Mutating a two-helix minibinder against a thioredoxin domain-containing protein

Target, a thioredoxin domain-containing protein from Alphaproteobacteria: MLLSRSFKLVALSCALLVAGCDKQSPEPVQPDQSPSELPKSEKLSGVLDRSHKGEAMPDLTLKDASGKTLALSSLRGQPTLVNLWATWCAPCVVELPTLDRLVDIKEGKLRVVTVSQDMSGTEKVAAFVKERGGDNLEGWIDPKGDLGAKYGVQTLPTTILYNSQGLEVWRFSGGKIWTNAEALQLVNEAK

Starting binder, 63 residues: GYYYYYYYYRYRRMIYRIYRRYRRIQEYLAKNGDPEERRLYREYRKNFKEERKYFRKLRRLAQ

Predicted starting complex, target first:
């Protein structure tokens, strides 16, 4: 299928760009390059995937920048939201404050664990999460990509909800406002 | 090894896919965003360049 978008230019060396077509068609009648469109709404869209429901947390241990460890199995006992992101991922950073606020809304009944997919500069991840997200978020790192590989992550952000038994409820690929009614209904599915 | 090679290829595809998907939004914010949005855009670009530079270094060493 051909790309019908007019992106072409910057990626002129696209001889190696066989995959990664972006074919999101806008409204039917608008050949649109207008910068006045609402880009923030496009940044925070995604896809809910329930096909992994009931899968256990991967058997992995995460680290933070200081070398402190977190075994994923230790997250059992309460609902947990695992968010894969990176400092170079714009929609990831835009949603961070809403994840931080979600912790407050859930009043201790939901743990939110952010896991950076950055391969470099990981020593700055904890400060970045605090500055761009807030004080409620946990900033873990996955610089070898082990967790992203276990989930088969193809894009960021990717967010996985686990119930208190450590079993997946759903995963969401893309950005989201985590404080609105739809998001709260989704998160409340984890018991 | 073979396993590490697939990790680095997958990461490169993920970076590129995200860049292509959000390029139009990033360019819009660079030109038309308020001061906070423009600062965030410059930060994304900086981090994106550093990550690509690091990835190219790793790819070279893996050859």
């Amino acid at each position: 299928m051909l790309l019908s978008r007019s992106f072409k230019l910057v990626a002129l060396s696209c001889a190696l760009l066989v995959a990664g077509c972006d074919k999101q068609s806008p409204e039917p009648v608008q050949p649109d390059q207008s910068p006045s469109e609402l880009p923030k709404s496009e940044k925070l869209s995604g896809v809910l995937d329930r096909s992994h429901k009931g899968e256990a947390m991967p058997d992995l241990t995460l680290k933070d920048a200081s070398g402190k460890t977190l075994a994923l199995s230790s997250l059992r006992g309460q609902p947990t939201l695992v968010n894969l992101w990176a400092t170079w991922c714009a929609p990831c950073v835009v949603e961070l404050p809403t994840l931080d606020r979600l912790v407050d809304i859930k009043e201790g009944k939901l743990r939110v664990v952010t896991v950076s997919q950055d391969m470099s500069g990981t020593e700055k991840v904890a400060a970045f999460v605090k500055e761009r997200g807030g004080d409620n978020l946990e900033g873990w790192i996955d610089p070898k990509g082990d967790l992203g590989a276990k989930y088969g992550v193809q894009t960021l952000p990717t967010t996985i909800l686990y119930n208190s038994q450590g079993l997946e409820v759903w995963r969401f690929s893309g950005g989201k406002i985590w404080t609105n009614a739809e998001a709260l209904q989704l998160v409340n599915e984890a018991k | 090894g073979y396993y590490y090679y697939y990790y680095y290829y997958r990461y490169r595809r993920m970076i590129y896919r995200i860049y292509r998907r959000y390029r139009r939004i990033q360019e819009y914010l660079a030109k038309n965003g308020d001061p906070e949005e423009r600062r965030l855009y410059r930060e994304y670009r900086k981090n994106f360049k550093e990550e690509r530079k690091y990835f190219r270094k790793l790819r070279r060493l893996a050859q």

The site centred on the target's W88, flanked by M119, L156 and a helix carrying A90 and V93, with charged residues such as D146 and R132 farther out. Both binder helices lay against it. All structures and outcomes here were computed, and none was measured. Each round mutated the parent, meaning the best design so far.

Round 1, R17→G with E51→P, yielded a binder predicted to grip the target less firmly than the parent. In helix 1, R17 had hydrogen bonded to target Q154. In helix 2, E51 had rested on target W88 and bonded to M119 and S120. The variant had no reliable pose, possibly because glycine and proline both remove those bonds and destabilize helices.

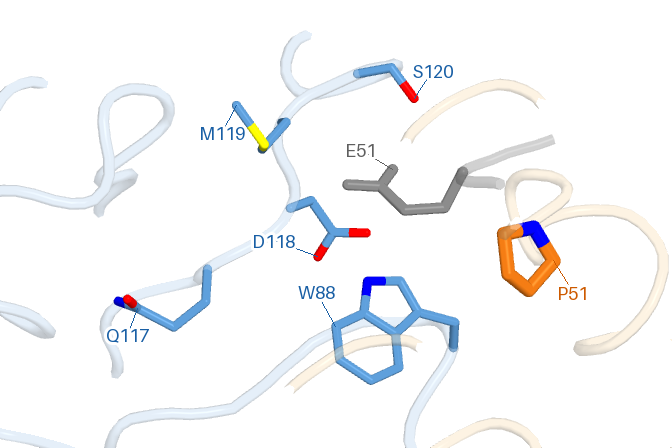
E51→P overlaid on the parent's pose near target W88, M119 and S120, with the old side chain gray, the new one orange and target residues blue. Here and below, any dashes link polar atoms that lie close in one sampled model; only those that persist from model to model count as bonds in the text.

With E37→L and E51→R in round 2, the binder was expected to underperform the parent. Binder E37 had no lasting contact. Arginine at 51 might have complemented target D118, but no dependable pose emerged, so the glutamate's hydrogen bonds may have mattered more than its charge.

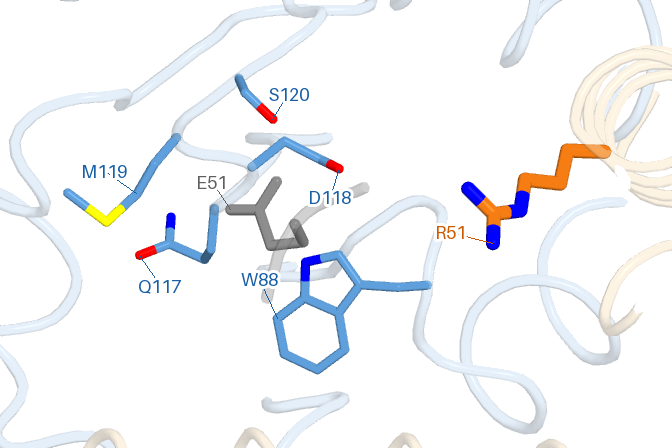
E51→R overlaid on the parent's pose near target W88, D118 and S120.

Round 3 brought R24→H and I25→E, and the parent was outperformed in predicted binding. Position 24 stayed clear of the target. I25 had leaned on target E42 and K43, whereas E25 met P39 and hydrogen bonded to the K40 backbone, plausibly a better match for that polar loop. The pose shifted too, adding bonds from binder R21 and Y22 to target T155 and L156. This became the parent.

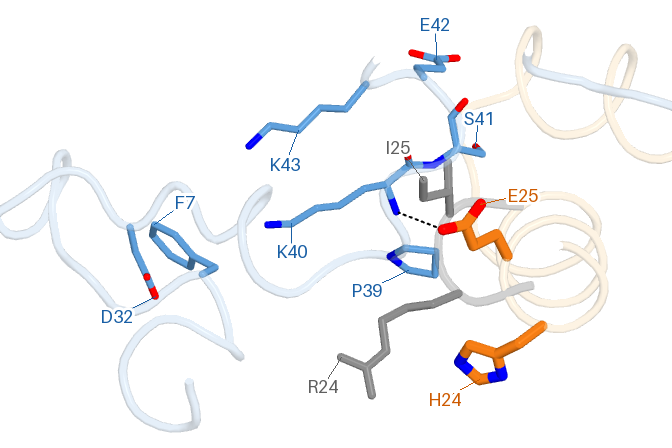
I25→E and R24→H, with target P39, K40, E42 and K43.

Modeling suggested that, upon L29→Y and Y41→M in round 4, the binder lost affinity. Neither residue at 29 engaged the target. In helix 2, Y41 had packed against target A90, which methionine only grazed, so the ring may have filled that space better.

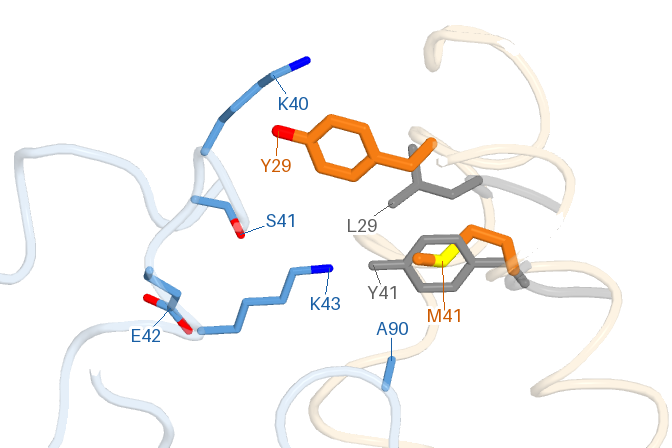
L29→Y and Y41→M, with target K40, E42 and A90.

E43→M and F48→L, in round 5, made a looser predicted partner. Binder E43 traded its salt bridge with target R132 for methionine packing on F128, while L48 still touched target W88 with a smaller side chain. Losing either the charge pair or the ring could explain it.

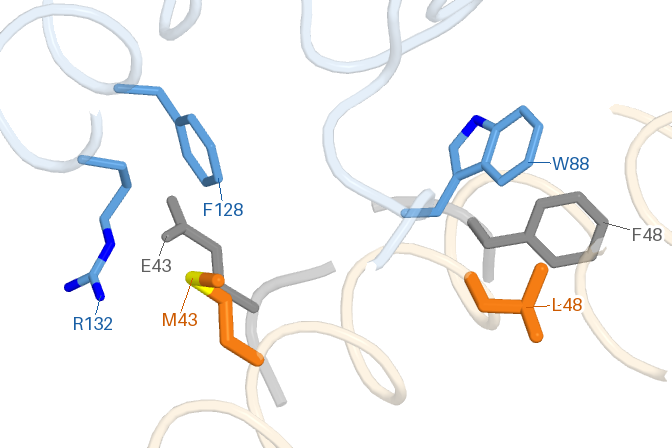
E43→M and F48→L, with target W88, F128 and R132.

Round 6, Y22→E with E25→I, gave a far weaker modeled grip. Binder Y22 had packed on target P91 and bonded to T155 and L156, and E25 had bonded to the K40 backbone. No trustworthy pose remained. The starting design had docked with I25, which casts suspicion on replacing the ring at 22 with a charge.

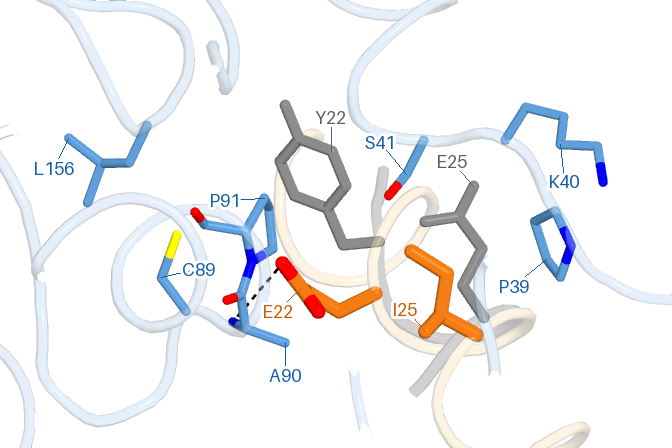
Y22→E and E25→I, with target P39, K40, P91 and L156.

Carrying Y11→M and Y54→N, the round 7 binder was predicted to trail the parent. Both tyrosines had lain against target M119. M11 merely brushed target W88 and Q117, while N54 kept touching M119 and bonded to S120. That bond apparently did not make up for losing the aromatic surfaces.

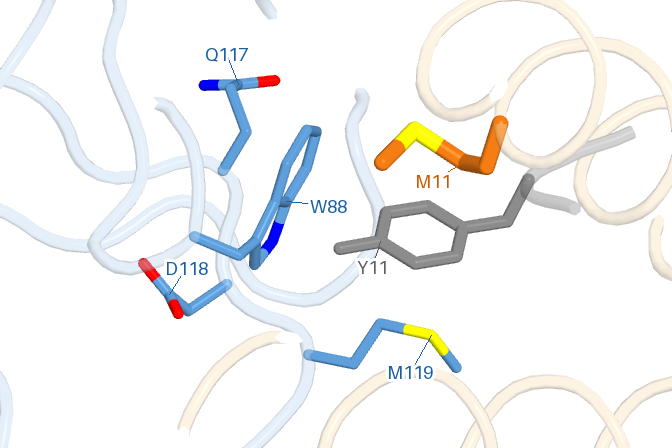
Y11→M, with target W88, Q117 and M119.

After I18→V and F48→Y in round 8, the parent was about matched in computed binding. Binder V18 kept target W88, T155 and L156, exchanging Q154 for C89. Y48 hardly reached W88, but binder Y11 gained contact with it as the pose shifted, perhaps compensating. Neither mutation was kept.

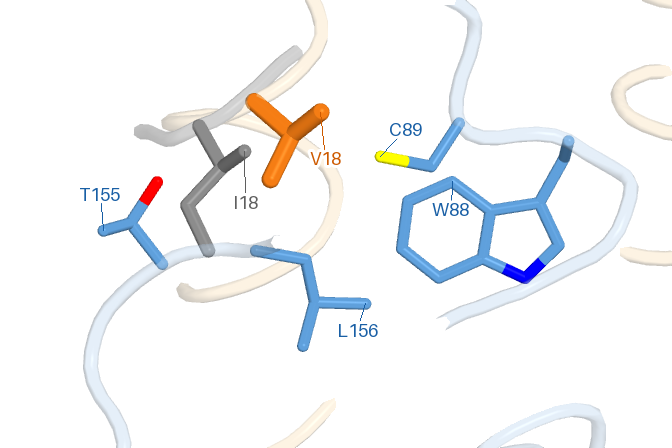
I18→V near target W88, C89, T155 and L156, with the parent overlaid on the new pose.

Round 9 paired N47→D with Y54→F, and modeled affinity fell. Binder N47 had packed on target W88 and bonded to the T87 backbone, and Y54 had covered M119 and S120. The variant could not be placed with confidence. Aspartate lacks asparagine's hydrogen bond donor, a possible cause, though the missing tyrosine hydroxyl was not tested separately.

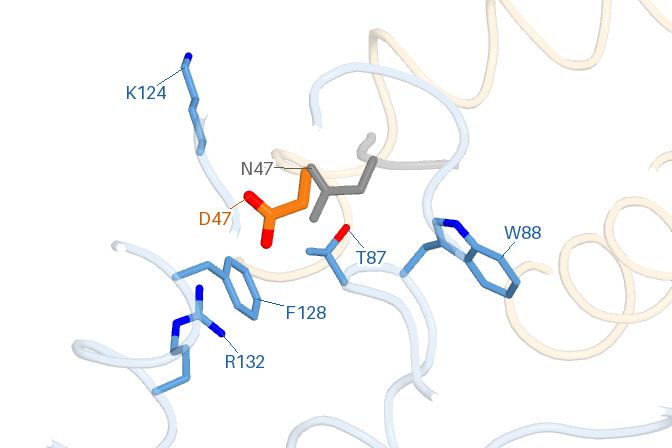
N47→D, with target T87, W88 and K124.

With Y7→F and F48→L in round 10, the target was predicted to find the binder a looser partner. Binder Y7 had rested on target K144 and F48 on W88, and the new pose was uncertain. As in round 5, leucine may have been a poor substitute for a ring beside tryptophan.

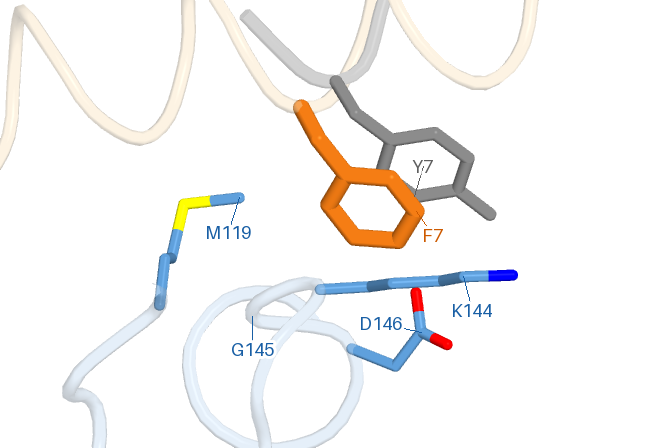
Y7→F overlaid on the parent's pose near target K144, G145 and D146.

Round 11, E43→Q with N47→V, produced a weaker predicted grip. The binder docked differently, with Q43 just skimming target V94 and V47 against A90. The R132 salt bridge and T87 backbone bond were gone, suggesting that these polar links had helped position helix 2.

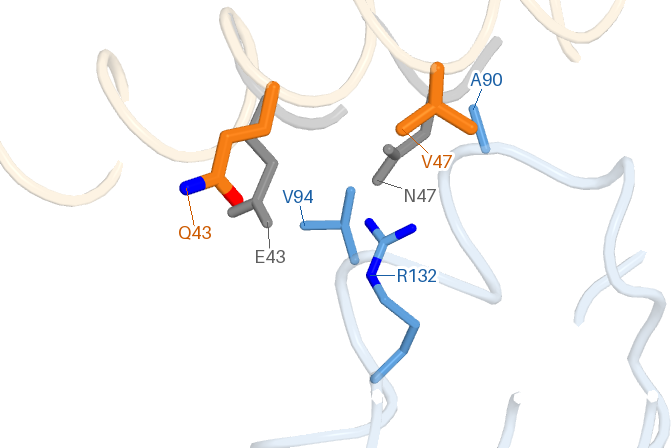
N47→V and E43→Q near target A90, V94 and R132, with the parent overlaid on the new pose.

Given R21→K and Y44→L, the round 12 binder was expected to outbind the parent by a wide margin. K21 gave up the arginine's bond to target T155. Binder Y44 had touched target W88, A90 and V93, and L44 kept the latter two. A compact hydrophobe may have seated better there, and in the shifted pose binder Y7 gained target Q117, M119 and G145. Neither mutation was tested alone, and both were carried forward.

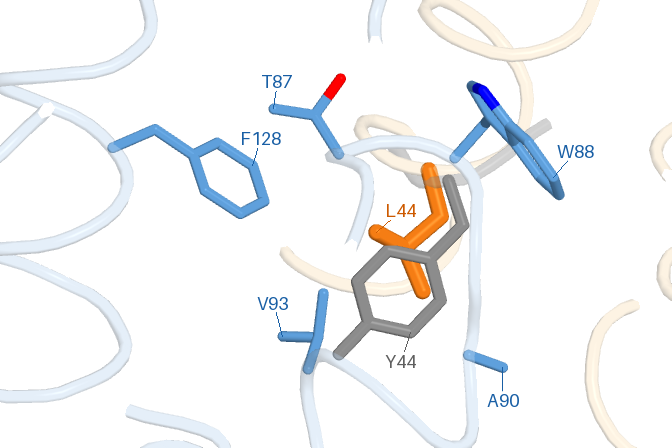
Y44→L, with target W88, A90 and V93.

Round 13 introduced Y7→L and L44→E, leaving the parent much the better binder in the prediction. No credible pose was found. Leucine could not reproduce binder Y7's bond to target Q117, and glutamate put a charge where the binder had met nonpolar A90 and V93. Either could have been costly.

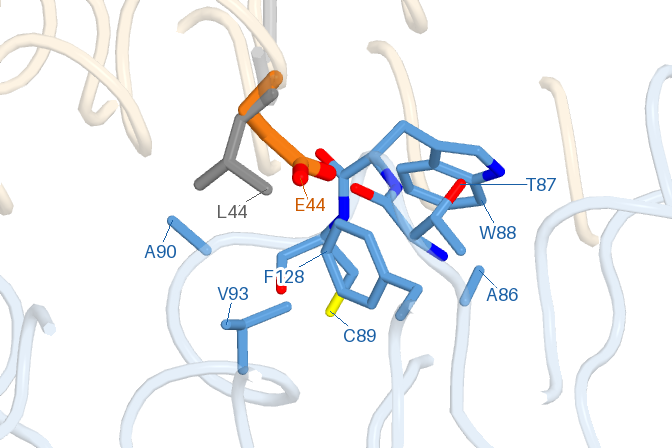
L44→E overlaid on the parent's pose near target W88, A90 and V93.

Upon R23→Q and L40→F in round 14, the binder gained predicted affinity. Position 23 made no steady contact either way. Binder L40 had leaned on target R132, whereas F40 spread across P39, A90, V93 and V94, probably a better home for a hydrophobic side chain. The pose shifted, with binder Y4 bonding to target K144 and Y8 to D146, while Y7 lost Q117. This became the parent.

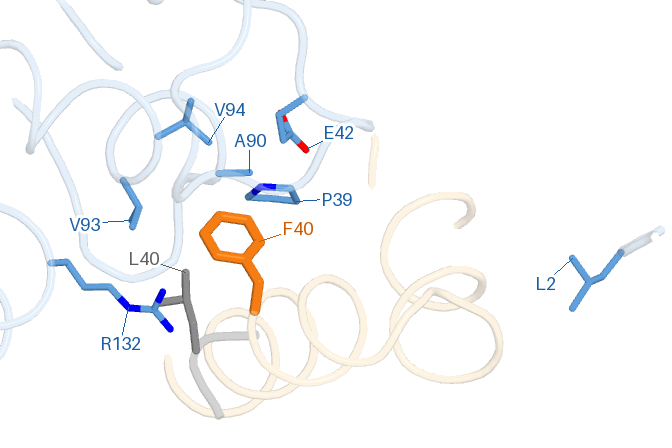
L40→F, with target P39, A90, V93, V94 and R132.

Y19→M and E25→L, in round 15, made a much looser modeled partner. Binder M19 stayed on target W88, and L25 touched P39 and S41, where E25 by then had no steady contact. These contacts hardly explain the drop, although the accompanying shift cost the Y4 and Y8 bonds.

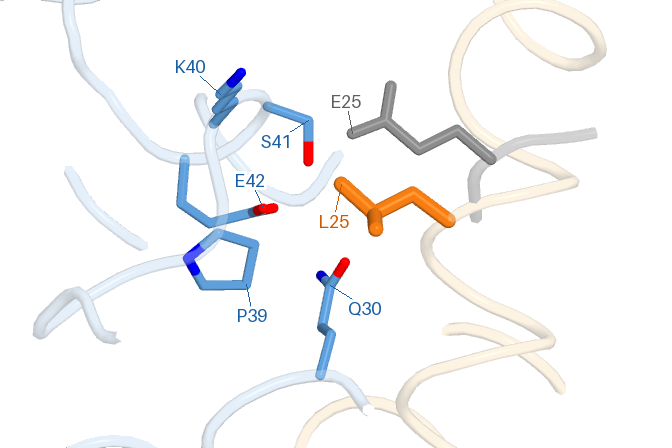
E25→L, with target P39, K40 and S41.

Round 16, R12→Y with Y54→K, yielded a far weaker predicted grip. Binder R12 had bonded to the backbone of target Q117, D142 and P143, and Y12 held on to nothing. K54 kept target M119 but lost S120. Arginine can donate hydrogen bonds to several backbone carbonyls at once, which tyrosine cannot.

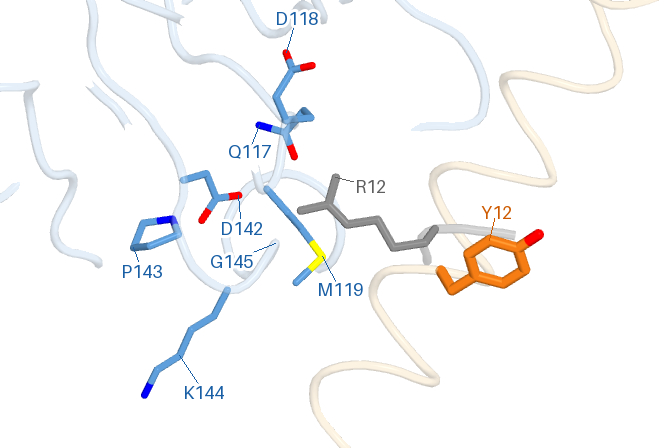
R12→Y, with target Q117, M119, D142 and P143.

With R12→Q and I15→W in round 17, the binder was expected to fall far behind the parent. Q12 retained packing on target M119 but none of the backbone bonds. W15 added target T155 to isoleucine's W88, V153 and L156, while binder Y8 lost D146. Two large drops without R12 suggested it was an anchor, though each involved a second mutation.

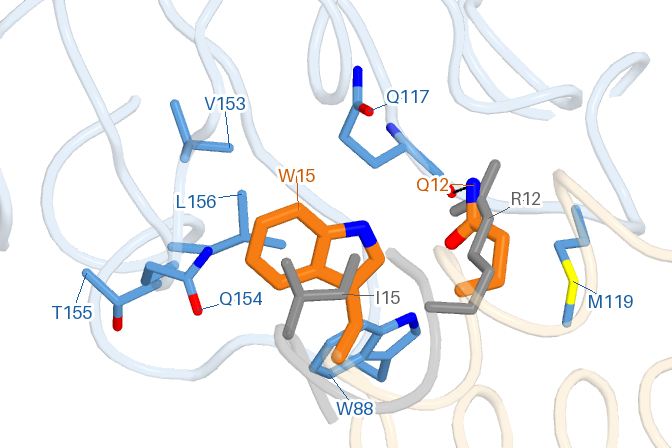
I15→W and R12→Q, with target W88, Q117, M119, V153 and L156.

The best design came from round 14 and carried R21→K, R23→Q, R24→H, I25→E, L40→F and Y44→L. It had a confidently modeled interface and was predicted to bind far better than the start.

Final binder: GYYYYYYYYRYRRMIYRIYRKYQHEQEYLAKNGDPEERRFYRELRKNFKEERKYFRKLRRLAQ

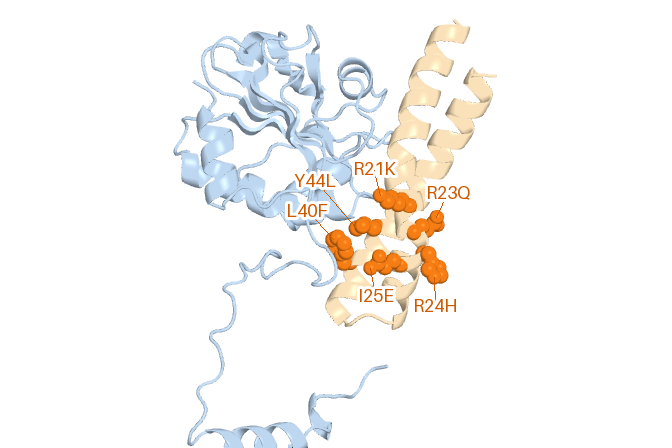
The final complex, with the target pale blue, the binder pale orange and side chains differing from the start as orange spheres.

For this target, the predictions favored surrounding W88 with hydrophobic binder residues: I15, Y16, Y19, L44 and F48. The target's A90, V93 and V94 patch suited an aromatic at binder position 40 beside leucine at 44, and target M119 suited tyrosine at 54. The favored polar links ran from binder R12 to the Q117, D142 and P143 backbone, from E43 to R132, from N47 to T87 and from E51 to M119, with Y4 and Y8 bonding to target K144 and D146.

The predictions argued against a charge at binder position 44, glycine or proline within the helices, replacing those polar anchors, and exchanging interface aromatics such as Y11, Y19 and F48 for aliphatic side chains. Because the mutations came in pairs and often moved the pose, each single-position preference remains an inference.